The target is an HPt domain-containing protein from a Chitinophagaceae bacterium: MNYRFSDHLDLAKLQEFYDGDPRLAVGVFDAFVMETVTALPELGNLYTSGDLAEFRRLVHKIKPGFLYVGLTSLYEKLSELEVRCGEVKQTSELSAHYAAVTTRLLVEVPWVENELGKLKELEAMAS

We start from this 65-residue minibinder: PLTEEQRDQIEWLAESFVKHRVKRSPSPRSAAEDRSRLRRLLRRLLRKYGGTPEQYEWAERLINQ

Here is the predicted structure of the unmutated complex.
């Protein structure tokens, strides 16, 4: 298996998880898009409405997907955000941290979506 | 034994892969191949993290749902 992931992603982690097997990776990347990316509007709604407890819960729930698609640094920033949710009284106290996360999401989620497209093309050719 | 974080990570991985890959497979043979890939990955992670026999059984249940 000689599939090579984009350098935008954490190649060491992706090698650890998938060992170059695009058939395993395509399923995980697809799951990230279908479960995690689709949840991001609700994360924003919870932030804006000030529902700190549900915001924290959703951050906790979606974090693992970022690790498995090789967005390790963003996973770490989300982990820090989750800890801070337990230390503040209101979501507005998290505004700079959350803005940094959303800025990175805008840049880095497209990297994953592009990778998924490449994995799906490879899978279609192999069939 | 797995830490709570490691357990949550593995649970997300297995449930998401089964839901979006195994259950959408075009045939029972393809589904079995995907479950086999997931099993090898999960057993590698459990070995790395020092999973208990009970945690291996838990992972097997996730794979087969």
């Amino acid at each position: 298996m000689n599939y090579r992931f984009s350098d935008h992603l954490d190649l060491a982690k992706l090698q650890e998880f998938y060992d170059g097997d695009p058939r395993l990776a395509v399923g995980v990347f697809d799951a990230f898009v279908m479960e995690t990316v689709t949840a991001l509007p609700e994360l924003g709604n919870l932030y804006t409405s000030g529902d700190l407890a549900e915001f924290r819960r959703l951050v906790h729930k979606i974090k693992p997907g970022f690790l498995y698609v090789g967005l390790t640094s963003l996973y770490e920033k989300l982990s820090e955000l989750e800890v801070r949710c337990g230390e503040v009284k209101q979501t507005s106290e998290l505004s700079a941290h959350y803005a940094a996360v959303t800025t990175r999401l805008l840049v880095e989620v497209p990297w994953v979506e592009n990778e998924l497209g490449k994995l799906k093309e490879l899978e279609a050719m192999a069939s | 034994p797995l830490t709570e974080e490691q357990r949550d990570q593995i649970e997300w991985l297995a449930e998401s892969f089964v839901k979006h890959r195994v259950k959408r497979s075009p045939s029972p043979r393809s589904a079995a191949e995907d479950r086999s890939r997931l099993r090898r990955l999960l057993r590698r992670l459990l070995r790395k993290y020092g999973g208990t026999p009970e945690q291996y059984e838990w992972a097997e249940r996730l794979i087969n749902q």

The site is mostly helical. The binder's first helix lies across target Val28, Phe32, Pro64 and Tyr68, with acidic Asp30, Glu35 and Glu123 nearby, while its second helix meets target Glu16, Phe17 and Leu24. Every structure and outcome here is computed by prediction, with nothing measured. All replacements are made in the binder, each time in the working design, our best so far.

## Candidate 1

We begin with Leu13→Phe and Lys48→Trp. Leu13 rests against target Val28 and Tyr68, and Lys48 forms a salt bridge with target Glu16. Grafting in both greatly loosens the predicted grip. The binder cannot be placed with confidence, so contacts offer no explanation.

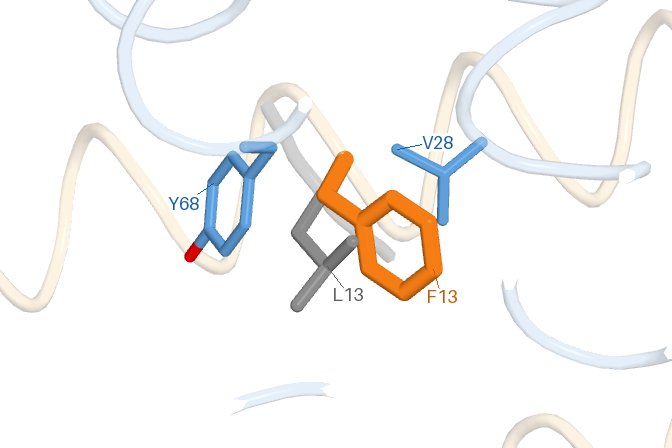
Leu13→Phe beside target Val28 and Tyr68, with the old side chain gray, the new one orange and target residues blue. The close-ups each come from a single predicted structure, whose polar contacts are dashed; the discussion ignores those that don't recur across predictions.

## Candidate 2

Next come Arg21→Gln and Lys48→Val. Arg21 lies over target Gly27 and pairs with Glu123, while Lys48 pairs with target Glu16. Predicted binding drops sharply. Gln21 finds no lasting partner and Val48 only grazes Glu16, so either lost charge pair might contribute.

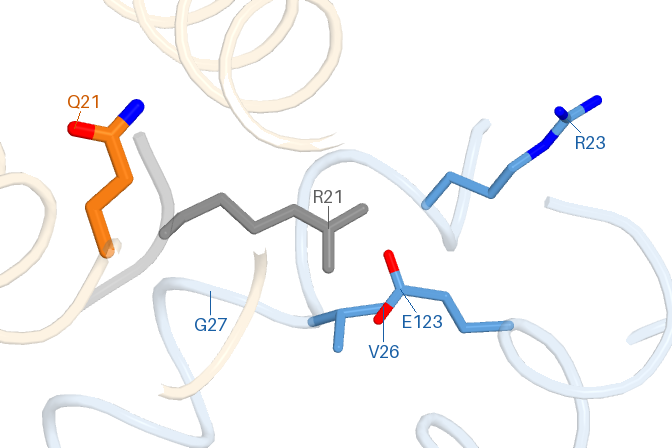
Arg21→Gln near target Gly27 and Glu123.

## Candidate 3

Now we combine Phe17→Tyr and Glu57→Ala. The binder's Phe17 touches target Leu24, Gly27 and Val28; Glu57 has no steady partner. For predicted binding, the pair is beneficial, and both enter the working design. Tyr17 keeps Gly27 and Val28, Ala57 stays off the interface, and binder Arg21 and Arg40 gain salt bridges to target Asp30 and Asp21, respectively. These may help, but we cannot credit either replacement alone.

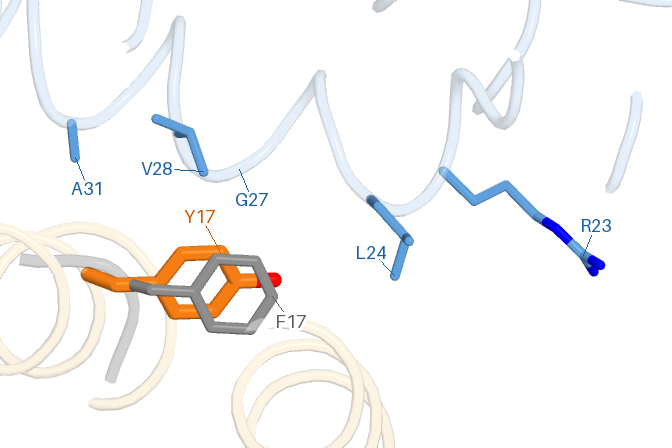
Phe17→Tyr beside target Leu24, Gly27 and Val28.

## Candidate 4

Here we have Leu13→Tyr and Arg37→Met. Leu13 touches target Val28 and Tyr68, and Arg37 leans on target Arg23. Modeling suggests the binder loses much of its affinity. Met37 reaches target Arg23 and Leu24, but both Tyr13 and binder Trp12 lose Tyr68. Perhaps the larger side chain at 13 unseats the helix.

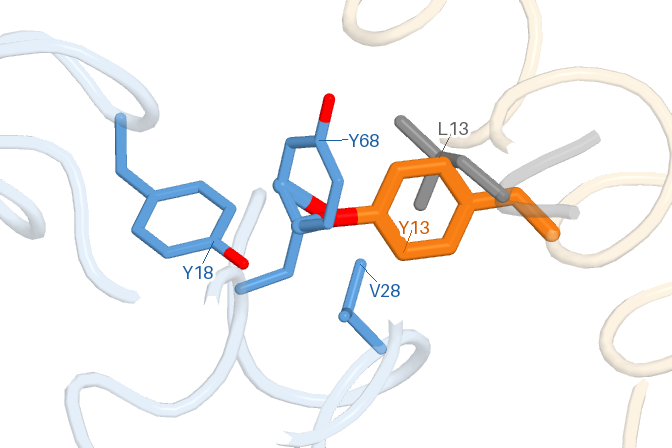
Leu13→Tyr near target Val28 and Tyr68.

## Candidate 5

We turn to Lys19→Arg and His20→Leu. Lys19 pairs with target Glu35; His20 hydrogen-bonds to it and lies against target Ala31 and Met34. This variant is predicted to engage far less strongly than the working design. Arg19 keeps the salt bridge and Leu20 the packing, but leucine's side chain cannot hydrogen-bond, which may be part of the cost.

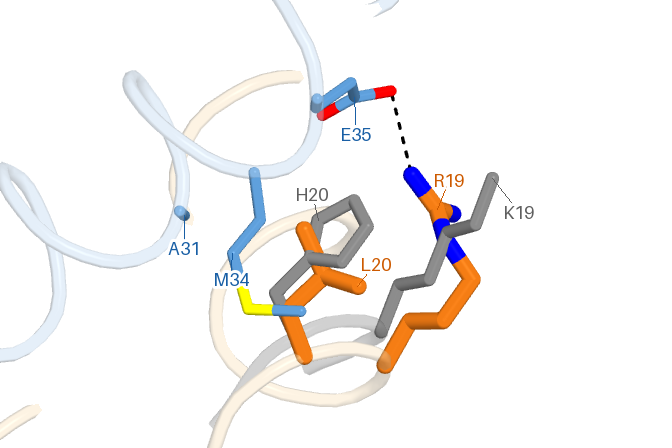
Lys19→Arg and His20→Leu with target Ala31, Met34 and Glu35.

## Candidate 6

Consider Glu5→Asp with Gln9→Ala. Both original residues hydrogen-bond to target Tyr75, and Gln9 also touches Tyr68 and bonds to its backbone. The predicted verdict: no real gain or loss, so the working design stands. Asp5 has no steady partner, and Ala9 nestles against target Pro64 and Tyr68. Those hydrogen bonds appear dispensable.

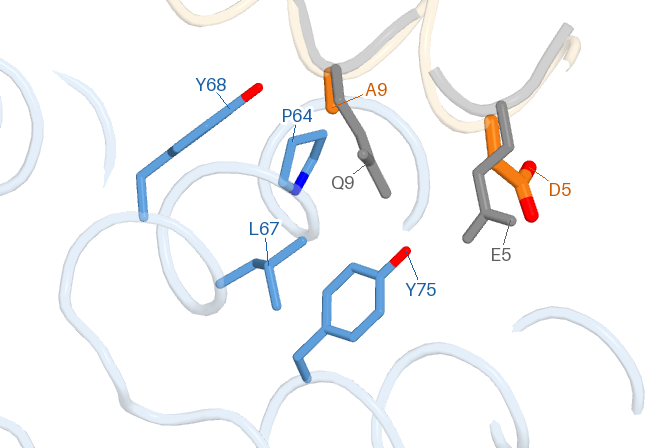
Glu5→Asp and Gln9→Ala near target Pro64, Tyr68 and Tyr75.

## Candidate 7

Now take His20→Arg and Arg21→Asn. His20 touches target Ala31 and Met34 and bonds to Glu35; Arg21 covers target Gly27 and pairs with Asp30 and Glu123. Adding both loosens the modeled grip. Arg20 takes over Asp30, and Asn21 bonds to Gly27's backbone. The hydrogen bond from position 20 to Glu35 disappears again, a possible cause.

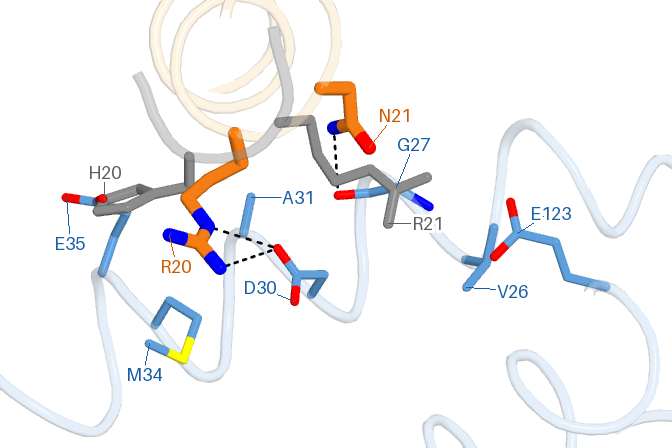
His20→Arg and Arg21→Asn near target Gly27, Asp30 and Glu35.

## Candidate 8

Trp12→Phe changes a ring that lies on target Phe32, Pro64, Gly65 and Tyr68. Predicted binding holds steady, and we keep tryptophan. Phe12 retains Pro64 and shifts toward target Glu35, Lys61 and Ile62, suggesting this surface can seat an aromatic ring in more than one way.

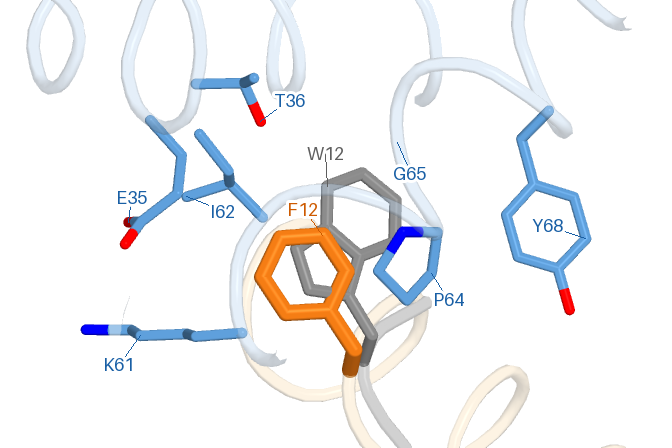
Trp12→Phe near target Lys61, Pro64 and Tyr68.

## Candidate 9

Next is Arg44→Leu. Arg44 bonds to the backbone of target Glu16, and both touches and pairs with Asp19. For predicted binding, the replacement is inconsequential, and we leave it aside. Leu44 simply rests on Asp19, so arginine's polar contacts seem to bring little net benefit.

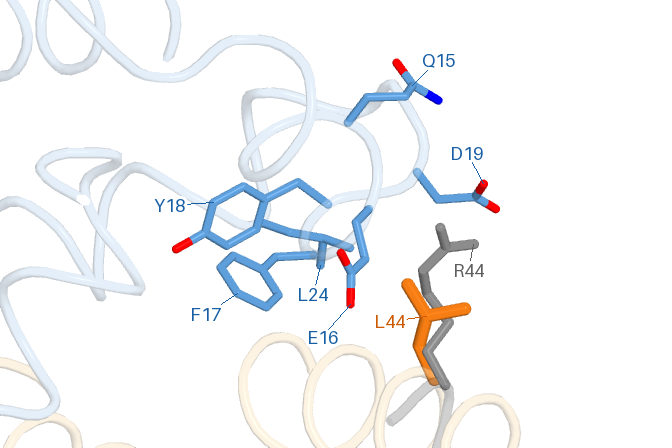
Arg44→Leu beside target Glu16 and Asp19.

## Candidate 10

Arg44→Lys revisits that residue and its links to target Glu16 and Asp19. Modeling suggests the binder gains affinity, and Lys44 joins the working design. Lysine keeps the backbone bond and releases Asp19, while binder Asp8, Gln9 and Tyr17 regain target His60, Leu67 and Leu24, respectively. The first helix may sit better, though the local contacts don't explain why.

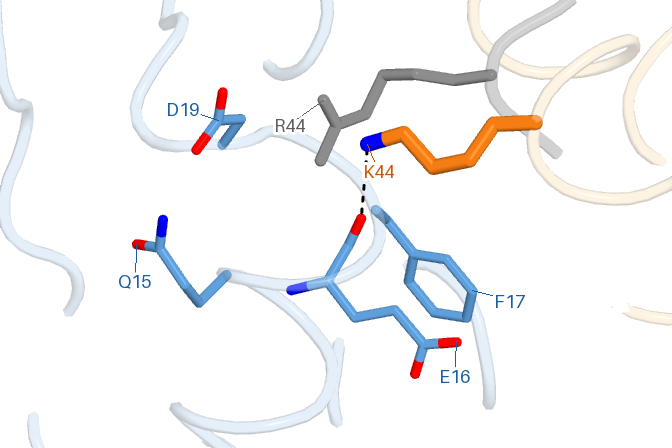
Arg44→Lys beside target Glu16 and Asp19.

## Candidate 11

We pair Tyr17→Trp with Leu41→Met. Tyr17 covers target Leu24, Gly27 and Val28, while Leu41 touches target Phe17 and Leu24. The variant is predicted to engage less strongly than the working design. Trp17 keeps the same partners, and Met41 trades Phe17 for target Tyr18. Extra bulk or that shift could be responsible.

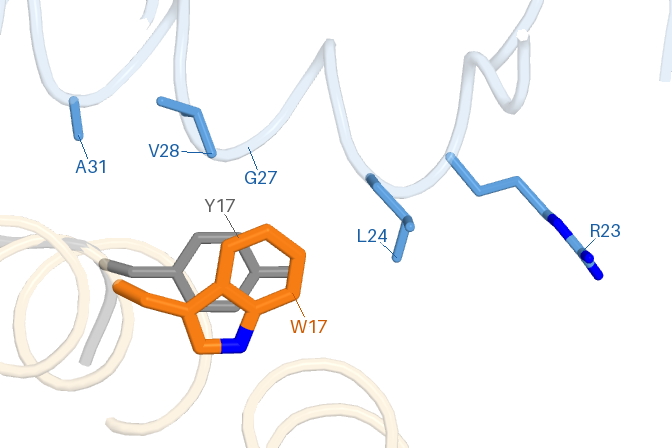
Tyr17→Trp beside target Leu24, Gly27 and Val28.

## Candidate 12

Leu13→Gln alone changes the residue against target Val28 and Tyr68. This one we discard: predicted binding is far worse. Gln13 keeps only Val28, and binder Gln9 loses its bond to Tyr68's backbone. A polar amide probably suits this hydrophobic spot poorly.

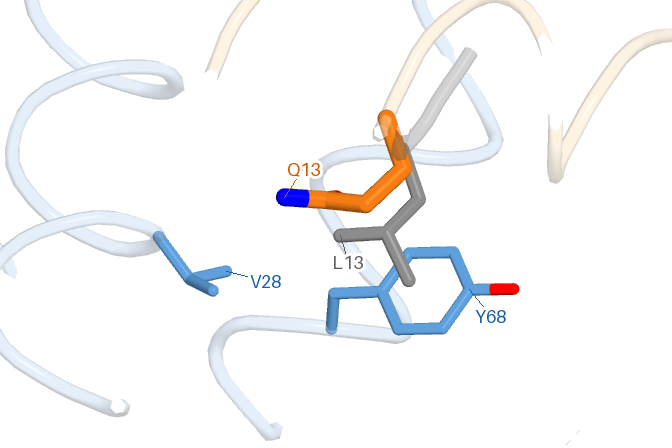
Leu13→Gln near target Val28 and Tyr68.

## Candidate 13

Arg21→Ile replaces the residue that covers target Gly27 and pairs with Glu123. The predicted grip is essentially unchanged, and we retain arginine. Ile21 lies against target Gly27 and Asp30, so packing can apparently substitute for the salt bridge. That casts some suspicion on the replacements accompanying Gln21 and Asn21 earlier.

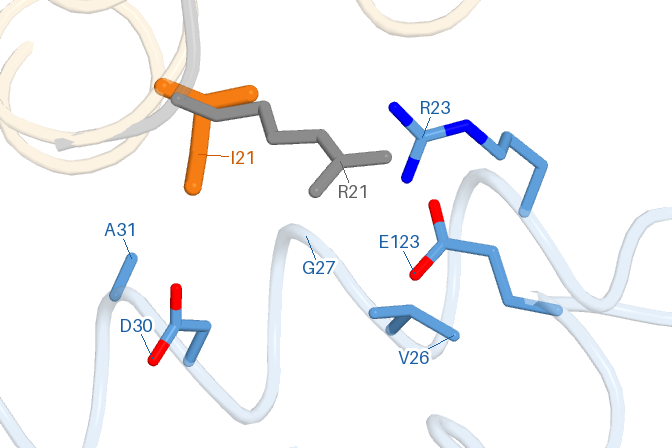
Arg21→Ile near target Gly27, Asp30 and Glu123.

## Candidate 14

We try Leu13→Trp with Lys19→Leu. Leu13 touches target Val28 and Tyr68, and Lys19 pairs with target Glu35. Binding falls steeply in the model. Trp13 keeps both partners, but binder Gln9 loses its bond to Tyr68's backbone, and Leu19 scarcely reaches Glu35. Crowding, the lost charge pair, or both may be involved.

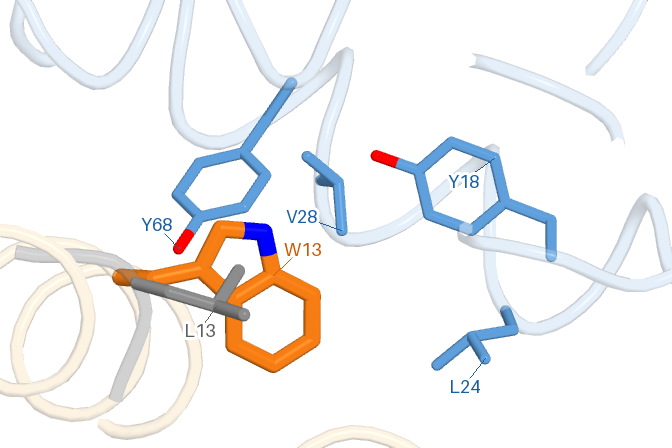
Leu13→Trp beside target Val28 and Tyr68.

## Candidate 15

Leu41→Tyr puts a ring where leucine meets target Phe17 and Leu24. For predicted binding, this is very harmful. Tyr41 keeps only Leu24, and binder Lys44 loses its bond to target Glu16's backbone. The ring may be too bulky for the second helix to settle.

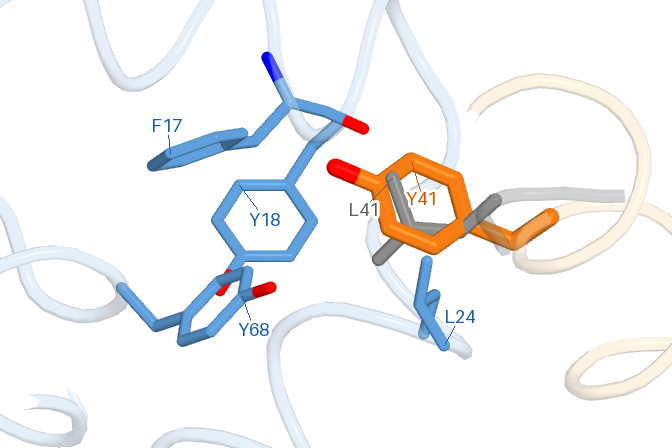
Leu41→Tyr near target Phe17 and Leu24.

## Candidate 16

Leu41→Glu brings a charge to that same contact with target Phe17 and Leu24. Modeling suggests the binder retains its affinity, and leucine stays. Glu41 keeps both partners, presumably through its methylene groups, so shape may matter more here than polarity.

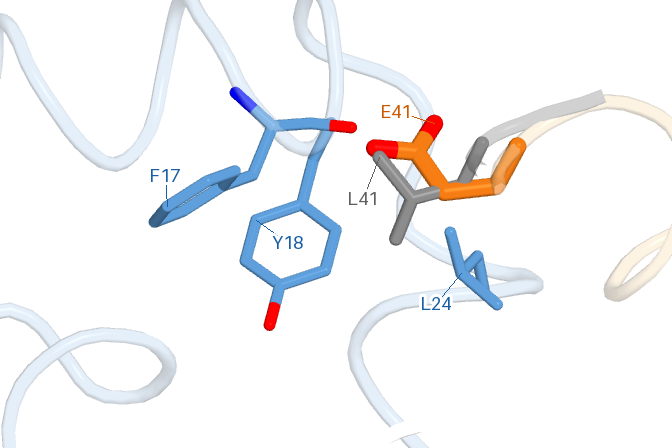
Leu41→Glu beside target Phe17 and Leu24.

## Candidate 17

Here we make Ile10→Trp and Leu45→Phe. Ile10 just brushes target Tyr68, and Leu45 rests on target Phe17. The variant is predicted to engage less strongly than the working design. Both new rings merely graze Tyr68, and Phe45 gives up Phe17, so the added bulk seems to cost packing.

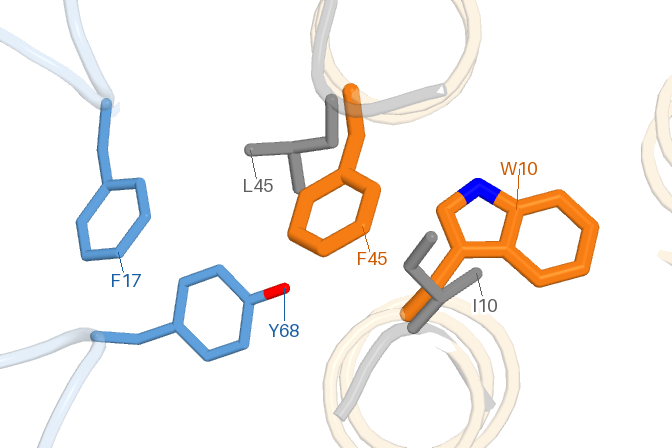
Ile10→Trp and Leu45→Phe near target Phe17 and Tyr68.

## What the target wants

The best design carries Phe17→Tyr, Glu57→Ala and Arg44→Lys. Its interface is confidently modeled, and its predicted binding is far better than at the start.

Its sequence is: PLTEEQRDQIEWLAESYVKHRVKRSPSPRSAAEDRSRLRRLLRKLLRKYGGTPEQYAWAERLINQ

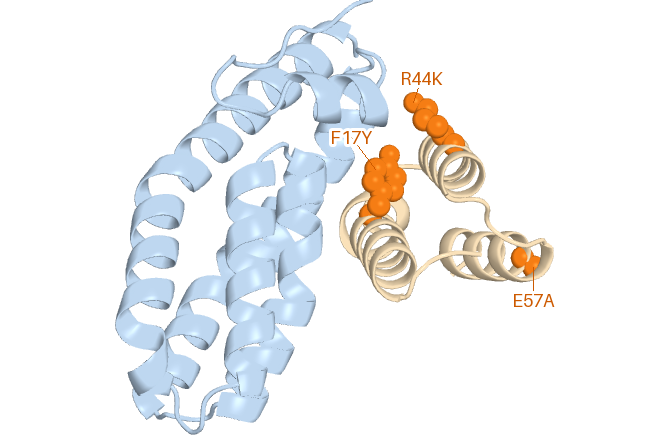
The final complex, with the target pale blue, the binder pale orange and side chains that differ from the start as orange spheres.

The predictions favor a closely fitted hydrophobic center. Binder position 13 wants leucine against target Val28 and Tyr68: glutamine is costly on its own, and every candidate with a ring there also fares badly, though each has another replacement. Binder position 12 accepts tryptophan or phenylalanine over target Pro64, and tyrosine at 17, introduced alongside Ala57, suits target Leu24, Gly27 and Val28. Against target Phe17, the predictions favor modest side chains: leucine or glutamate at 41, and probably leucine at 45.

Around that center, they favor lysine at binder position 44, bonded to target Glu16's backbone. More tentatively, they favor keeping binder Lys19 and His20 at target Glu35, and Lys48 at target Glu16. Binder positions 5, 9 and 21 can give up their polar contacts at little predicted cost. What to avoid is a polar side chain at 13 and extra bulk at 13, 41 or, possibly, 45.